Target, a phage repressor protein from Halobacteriales: MTNADNMILEFFEENLLALPPSVVSYHLDFSRTHIRNRMRKLESEGLLNKVHEQRGYYEITQKGLDYLAGELKAEDLEFDD

Starting antibody Fv: VH: EVQLVESGGGLVQPGGSLRLSCAASGFNIEEKFIHWVRQAPGKGLEWVGWIAAGVGITDYADSVKGRFTISADTSKNTAYLQMNSLRAEDTAVYYCARLQRRGGYWGQGTLVTVSS VL: DIQMTQSPSSLSASVGDRVTITCRASQDSSRRSAWYQQKPGKAPKLLIYSASKLASGVPSRFSGSGSGTDFTLTISSLQPEDFATYYCQQYYPNLITFGQGTKVEIK

This is the structural model for those sequences.
């Protein structure tokens, strides 16, 4: 987990929308490439879910919400980035 | 003191057009998402669409897609709902809102009546 | 499209009663739900988010539960100010969907 990863999850928690990387990168002031790569990793860990394959939109999962609430710890994730 | 104020509602004939405004204060709309939600008289809430004003990305409910356009003027801190090809079933109070998970901010609404 | 069906569509209850409102989504999606309160002539107010978490400033007599397609709002001891219409909300790709509403009236 990186600092950007936590900021991404918190952004989704606050808004509860399916969002593309372009929206997330604009609001978090990271490059689009960096945000896209981190969102793919968060999806691979089950913290985000890809909900529109062709549009590249993601949403936060219950696992992602549980992580932010402290009900999951980073060491309980198979995060290899 | 976050505030959203809708304006531009009124009586319009079927097939007509109307533009609604959502003036925001207490925050910068570039940093938030603005939603439009409508409520027909005596009916429930219906989401219309949203805009990420800083990026210009929008999305719409199927019932209005192709007829309504959401836009924003960030220099005026204002979002807009352009409604074209209006139908009687578009009659509703239109709200703009920041739909935040822990606490949303809603305007008081503006009434649009589509009637002969 | 996802349909959200609330039950009941209306109810009457006395001050102090426990009130339960249910919401069912038409698709098998483990979506986070929210609950809104709306009084006549007013904009909706968020009560519950993430199915079970209280929004800021909401009294603890309100609670939410559920997952999957079935969600519940409970008012543990109805107060006079709780007369309102209650809406469930669910998000699905590029759509926000509200239930049709449940009107709560005092006897």
């Amino acid at each position: 987990m990186t600092n950007a990863d936590n900021m991404i999850l918190e952004f989704f928690e606050e808004n509860l929308l399916a969002l593309p990387p372009s929206v997330v990168s604009y609001h978090l002031d990271f490059s689009r490439t960096h945000i896209r790569n981190r969102m793919r990793k968060l999806e691979s860990e089950g913290l985000l879910n890809k909900v529109h394959e062709q549009r590249g939109y993601y949403e936060i999962t219950q696992k992602g919400l549980d992580y932010l609430a402290g009900e999951l710890k980073a060491e309980d994730l198979e995060f290899d980035d | 003191e976050v505030q959203l104020v809708e304006s531009g509602g009124g009586l319009v004939q079927p097939g007509g057009s109307l533009r609604l405004s959502c003036a925001a204060s207490g925050f910068n709309i570039e940093e938030k998402f603005i939603h439009w939600v409508r409520q027909a008289p005596g009916k429930g809430l219906e989401w219309v669409g949203w805009i990420a004003a800083g990026v210009g990305i929008t999305d719409y409910a199927d019932s209005v897609k192709g007829r309504f356009t959401i836009s924003a003027d960030t220099s005026k801190n204002t979002a807009y709902l352009q409604m074209n090809s209006l139908r009687a079933e578009d009659t509703a109070v239109y709200y703009c809102a920041r739909l935040q998970r822990r606490g949303g901010y809603w305007g008081q609404g503006t009434l649009v009546t589509v009637s002969s | 499209d996802i349909q959200m069906t609330q039950s009941p569509s209306s109810l009457s209850a006395s001050v102090g009663d426990r009130v339960t409102i249910t919401c069912r989504a038409s698709q098998d999606s483990s979506r986070r739900s929210a609950w809104y309160q709306q009084k006549p002539g007013k904009a909706p107010k968020l009560l519950i988010y993430s199915a079970s978490k209280l929004a800021s400033g909401v009294p603890s007599r309100f609670s939410g539960s559920g997952s999957g397609t079935d969600f519940t709002l409970t008012i543990s001891s109805l107060q006079p100010e709780d007369f309102a219409t209650y809406y469930c909300q669910q998000y699905y790709p590029n759509l926000i969907t509200f239930g049709q509403g449940t009107k709560v009236e005092i006897k």

The site centers on a largely hydrophobic target loop, L16 to P20. On one side lies a helix bearing E13 and E14, on the other a helix bearing V23, Y26 and H27, with strand residues such as V51 and E59 nearby. VH F33, H35 and W50 gather around L17.

Binder residues are marked VH or VL, and unmarked residues belong to the target. Numbering is sequential along each chain. All structures and binding outcomes here come from computation, not measurement.

We begin with R to H at VH position 102, in CDR-H3, where the arginine only grazes E13. With this swap installed, predicted binding is about the same, so the starting design remains the running best. The histidine rests on E14, and VL Y92 reaches E59, but neither contact seems to add much.

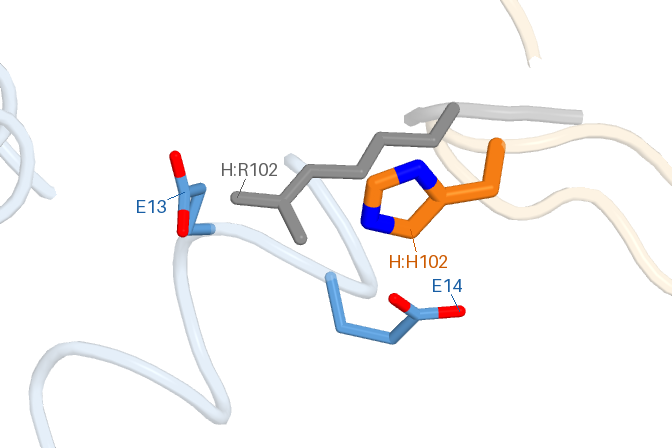
VH R102H near target E13 and E14, with the old side chain gray, the new one orange and target residues blue. In every panel, a dashed line is a polar contact in that particular model; some don't hold up in repeat predictions, and the text doesn't count them.

Next is E to K at VH position 31, in CDR-H1, where the glutamate brushes H27. The mutant is expected to surpass the running best and takes its place. The lysine lies against Y26 and H27, makes a backbone hydrogen bond with H27 and forms a salt bridge with D29. VH E30 also settles against Y26. The charge reversal probably helps because an acid near D29 gives way to a complementary base.

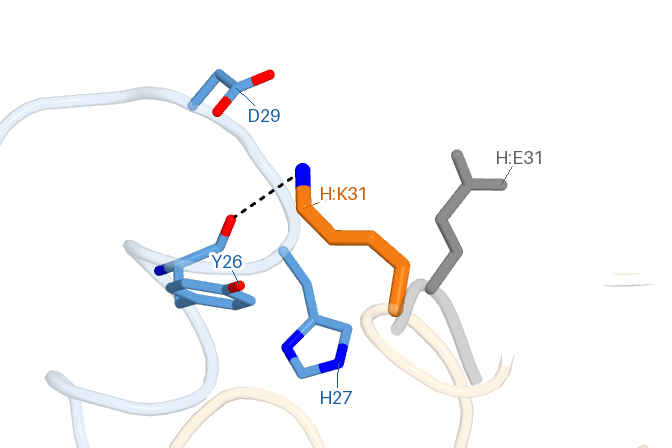
VH E31K with target Y26, H27 and D29.

Now take W to V at VH position 50 and R to H at VH position 101. The tryptophan covers L17 and L19, while the arginine contacts E13, E14 and L16, with a salt bridge to E13. Computed binding is weaker, and both swaps are dropped. The valine loses touch with the target, and the histidine keeps its backbone bond to E14 but lacks the salt bridge. VH H35 also leaves L17, and VH A52 leaves V23. Uncovering the leucines is a plausible cause, though either swap could contribute.

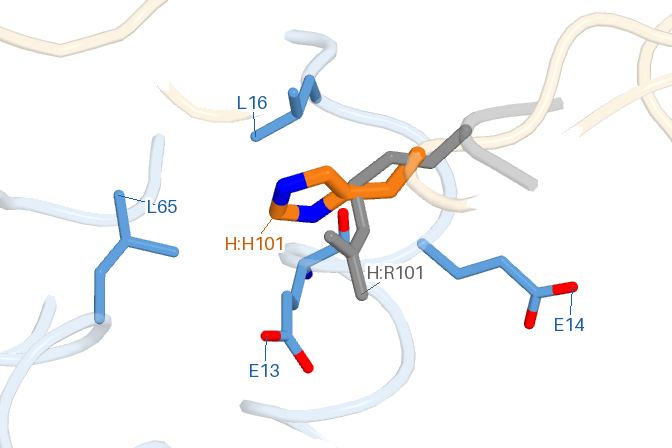
VH R101H with target E13, E14, L16 and L65.

In CDR-H2, we pair G to K at VH position 54 with D to Y at VH position 59. The glycine hardly meets Y26, and the aspartate forms a salt bridge with R55. This mutant is predicted to be a far inferior binder and is discarded. The lysine lies on Y26, and the tyrosine hydrogen-bonds to Q54 and leans on Y57. However, VH K31 loses its packing against Y26 and H27, and VH W50 loses L19. The added bulk may displace more valuable contacts.

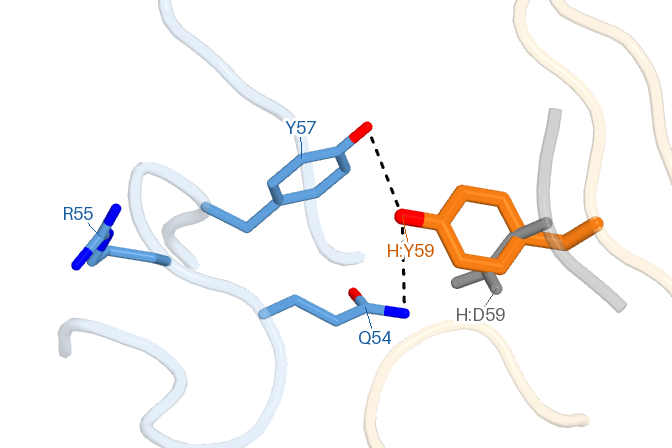
VH D59Y with target Q54, R55 and Y57.

In the same loop, consider A to Y at VH position 52 and I to V at VH position 57. Both original residues touch V23. Given these swaps, the mutant is expected to surpass the running best by a wide margin, and both carry forward. The tyrosine spans V23, Y26 and H27 and hydrogen-bonds to H27, while the valine contacts P20 and V23. VH K31 also bonds to the H27 backbone. The ring likely fills space that alanine leaves empty, although the valine's share cannot be separated out.

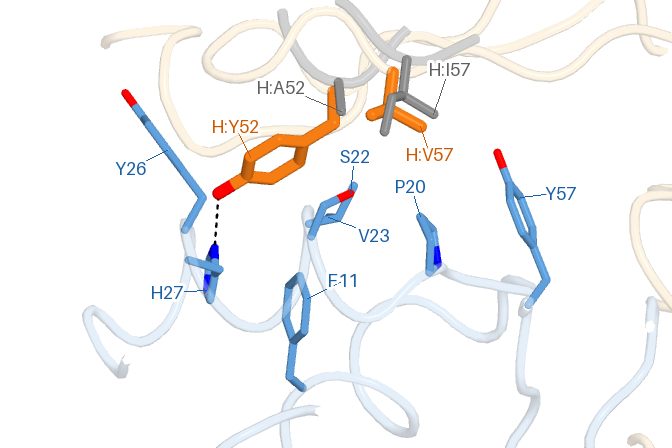
VH A52Y and I57V with target P20, V23, Y26 and H27.

Another mutant combines L to F at VH position 99 with N to H at VL position 94. The leucine skims N15, and the asparagine touches and hydrogen-bonds to H52. Computed binding is essentially unaltered, so neither is kept. The phenylalanine finds no lasting partner, and the histidine lies against A18, V51 and Y57. That packing may offset the lost hydrogen bond and two other losses, the VH D59 salt bridge and the VH R101 backbone bond.

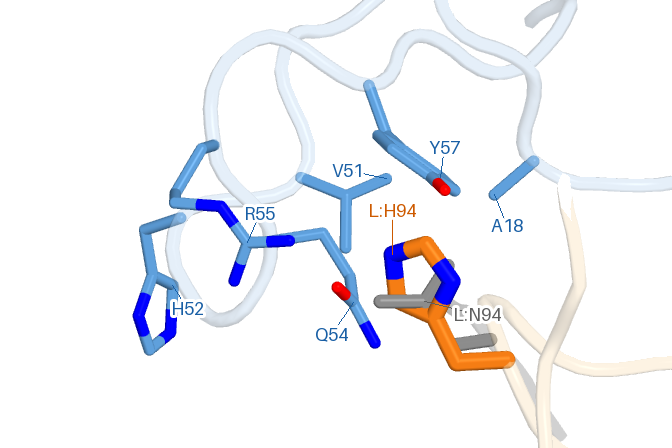
VL N94H with target A18, V51, H52 and Y57.

In CDR-L1, we make S to R at VL position 30 and R to S at VL position 31. The original serine is just within reach of Q62, and the arginine forms a salt bridge with E59. The model gives an equivalent binder, and the running best stands. The relocated arginine rests on Q62, while the new serine makes no stable contact. The salt bridges to E59 and, from VH D59, to R55 both disappear, suggesting that neither is essential.

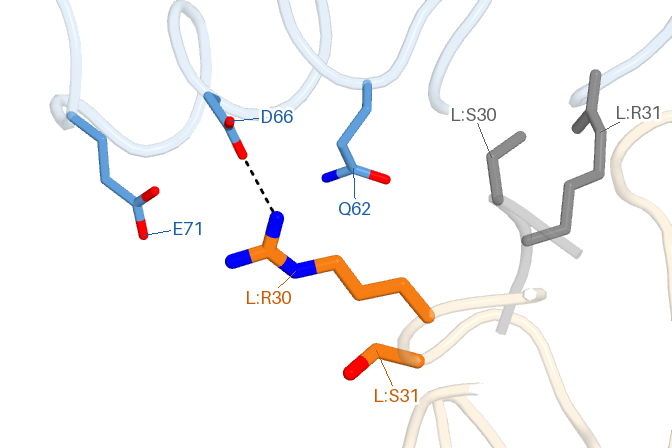
VL S30R and R31S near target Q62, D66 and E71, with the old binder overlaid on the new pose.

Next come Y to K at VH position 52 and R to P at VL position 31. The tyrosine covers V23, Y26 and H27, and the arginine pairs with E59. The mutant is expected to fall far short of the running best and is set aside. The model cannot place it reliably, so we have no new contacts to read. Because the previous mutant tolerates losing this arginine, suspicion falls on losing the tyrosine, though proline could also distort CDR-L1.

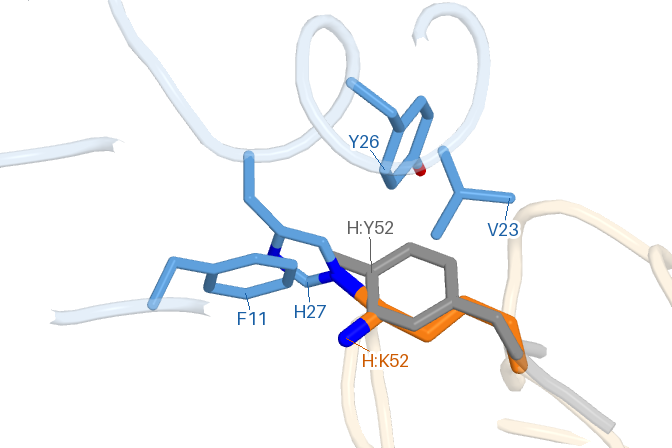
VH Y52K with target F11, V23, Y26 and H27.

Now try N to G alone at VL position 94, where the asparagine bonds to H52. Computed binding hardly moves, and the asparagine stays. Glycine makes only glancing contact with L16, L17, A18 and E59. The hydrogen bond apparently contributes little, perhaps because water can satisfy the same groups.

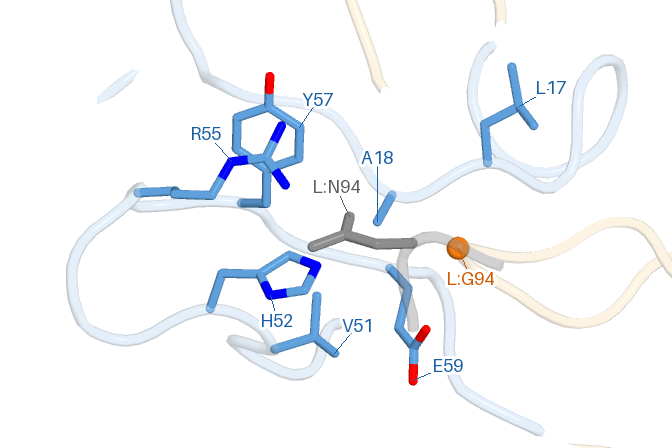
VL N94G with target L17, A18, H52 and E59.

Also in CDR-L3 is Y to E at VL position 91, whose ring lies on L16. With glutamate installed, predicted binding is comparable, and the swap is not adopted. The glutamate still touches L16, but the pose shifts. VL Y92 reaches L65, and VL L95 packs against L16 and bonds to its backbone, while VL I96 leaves L17 and VH D59 leaves R55. These gains and losses may cancel.

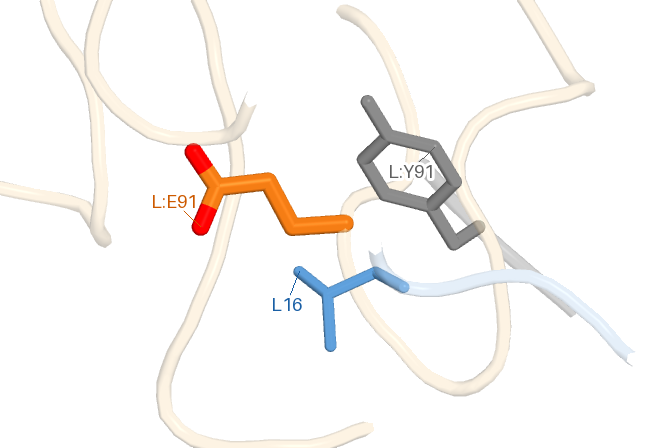
VL Y91E at target L16, with the old binder overlaid on the new pose.

Back in CDR-H3, we combine R to N at VH position 101 with G to A at VH position 104. The arginine forms a salt bridge with E13 and a backbone bond with E14, while the glycine has no regular partner. The mutant is expected to outperform the running best and replaces it. The asparagine hydrogen-bonds to the side chain and backbone of E13, keeps the E14 bond and touches L16. VH R102 takes over the salt bridge, though VL I96 loses L17. A compact polar residue may fit this helix end better, but the alanine, still out of contact, could help by steadying the loop.

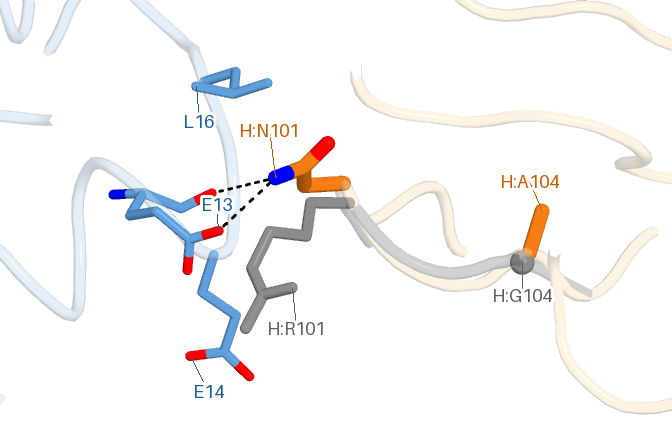
VH R101N and G104A with target E13, E14 and L16.

We then make N to S at VH position 101 and R to K at VL position 32. The asparagine bonds to E13 and E14, and the arginine rests on L16. Computed binding is much the same, so the running best holds. Serine bonds to the backbones of both glutamates, suggesting that either small polar residue can serve. The lysine keeps L16 and adds L65, a salt bridge with E59 and a bond to the I60 backbone, without evident net benefit.

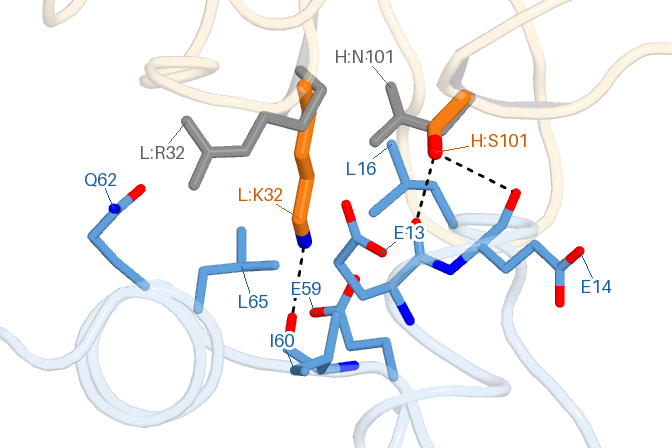
VH N101S and VL R32K with target E13, E14, L16, E59, I60 and L65.

Consider V to L at VH position 55, where the valine sits against Y26. The predicted result is an equivalent binder, and valine is retained. Leucine reaches V23 as well as Y26, but VH V57 loses P20, so one hydrophobic contact seems to replace another.

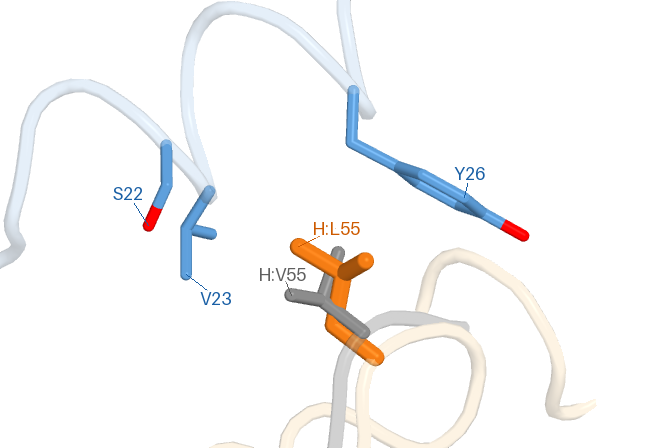
VH V55L with target S22, V23 and Y26.

Next are R to Q at VL position 32 and P to I at VL position 93. The arginine touches L16, while the proline touches V51 and makes a backbone bond with A18. The mutant is expected to roughly equal the running best and is not kept. Glutamine falls out of contact, and isoleucine lies against V51 and H52 without the A18 bond. The extra packing may compensate, or these contacts may simply matter little.

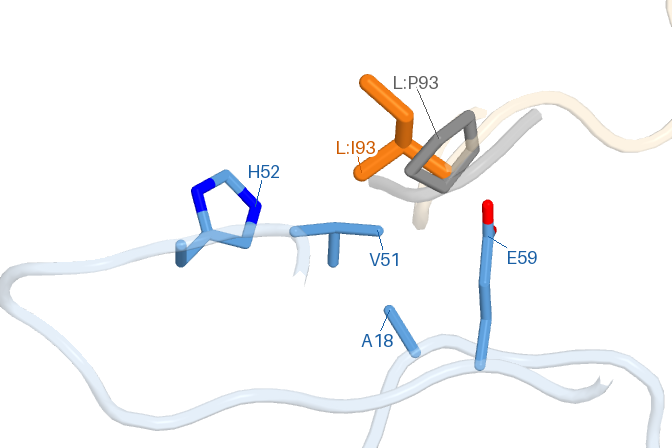
VL P93I with target A18, V51, H52 and E59.

Now pair R to I at VL position 32 with N to H at VL position 94. The arginine contacts L16, and in this running best the asparagine only brushes A18, V51 and H52. Computed binding is about unchanged, and neither swap carries forward. Isoleucine touches L16 and L65, the histidine remains peripheral, and VL I96 regains L17. The contacts do not explain why the added packing brings no gain.

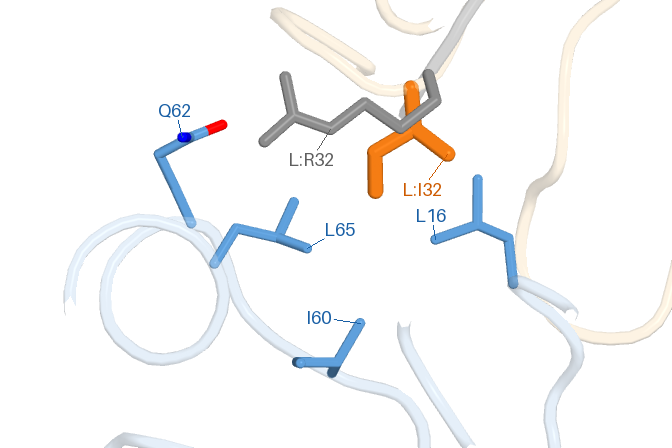
VL R32I with target L16, I60, Q62 and L65.

The overall best design carries VH E31K, A52Y, I57V, R101N and G104A, with VL unchanged. It is predicted to bind far better than the start, with a confidently modelled interface.

Its sequence: VH: EVQLVESGGGLVQPGGSLRLSCAASGFNIEKKFIHWVRQAPGKGLEWVGWIYAGVGVTDYADSVKGRFTISADTSKNTAYLQMNSLRAEDTAVYYCARLQNRGAYWGQGTLVTVSS VL: DIQMTQSPSSLSASVGDRVTITCRASQDSSRRSAWYQQKPGKAPKLLIYSASKLASGVPSRFSGSGSGTDFTLTISSLQPEDFATYYCQQYYPNLITFGQGTKVEIK

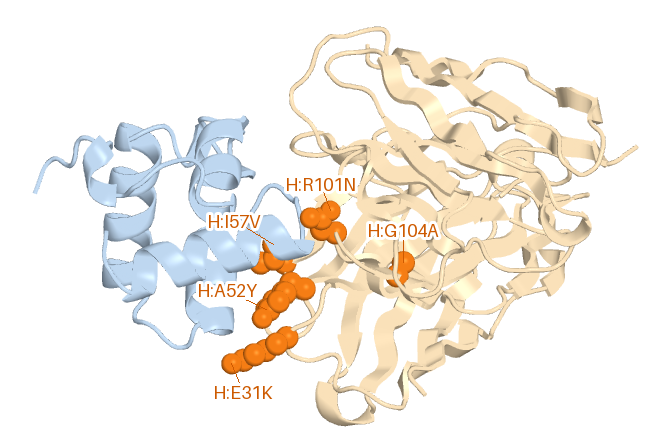
The final complex, with the target pale blue, the binder pale orange and side chains that differ from the start as orange spheres.

The predictions favor a binder whose VH carries the interface. Keep aromatic cover over L17 and L19, supplied by VH F33 and W50 with H35 alongside. Against the helix bearing V23, Y26 and H27, they favor tyrosine at VH 52, modest hydrophobic residues at VH 55 and 57, and lysine at VH 31 to reach D29. At E13 and E14, they favor a small hydrogen-bonding residue at VH 101, seen together with R102 and A104.

The VL positions tested are mostly permissive, and the salt bridges to R55 and E59 appear dispensable. Avoid the combinations that weaken predicted binding: shrinking VH W50 with histidine at VH 101, adding bulk at both VH 54 and 59, and replacing VH Y52 with lysine alongside proline at VL 31.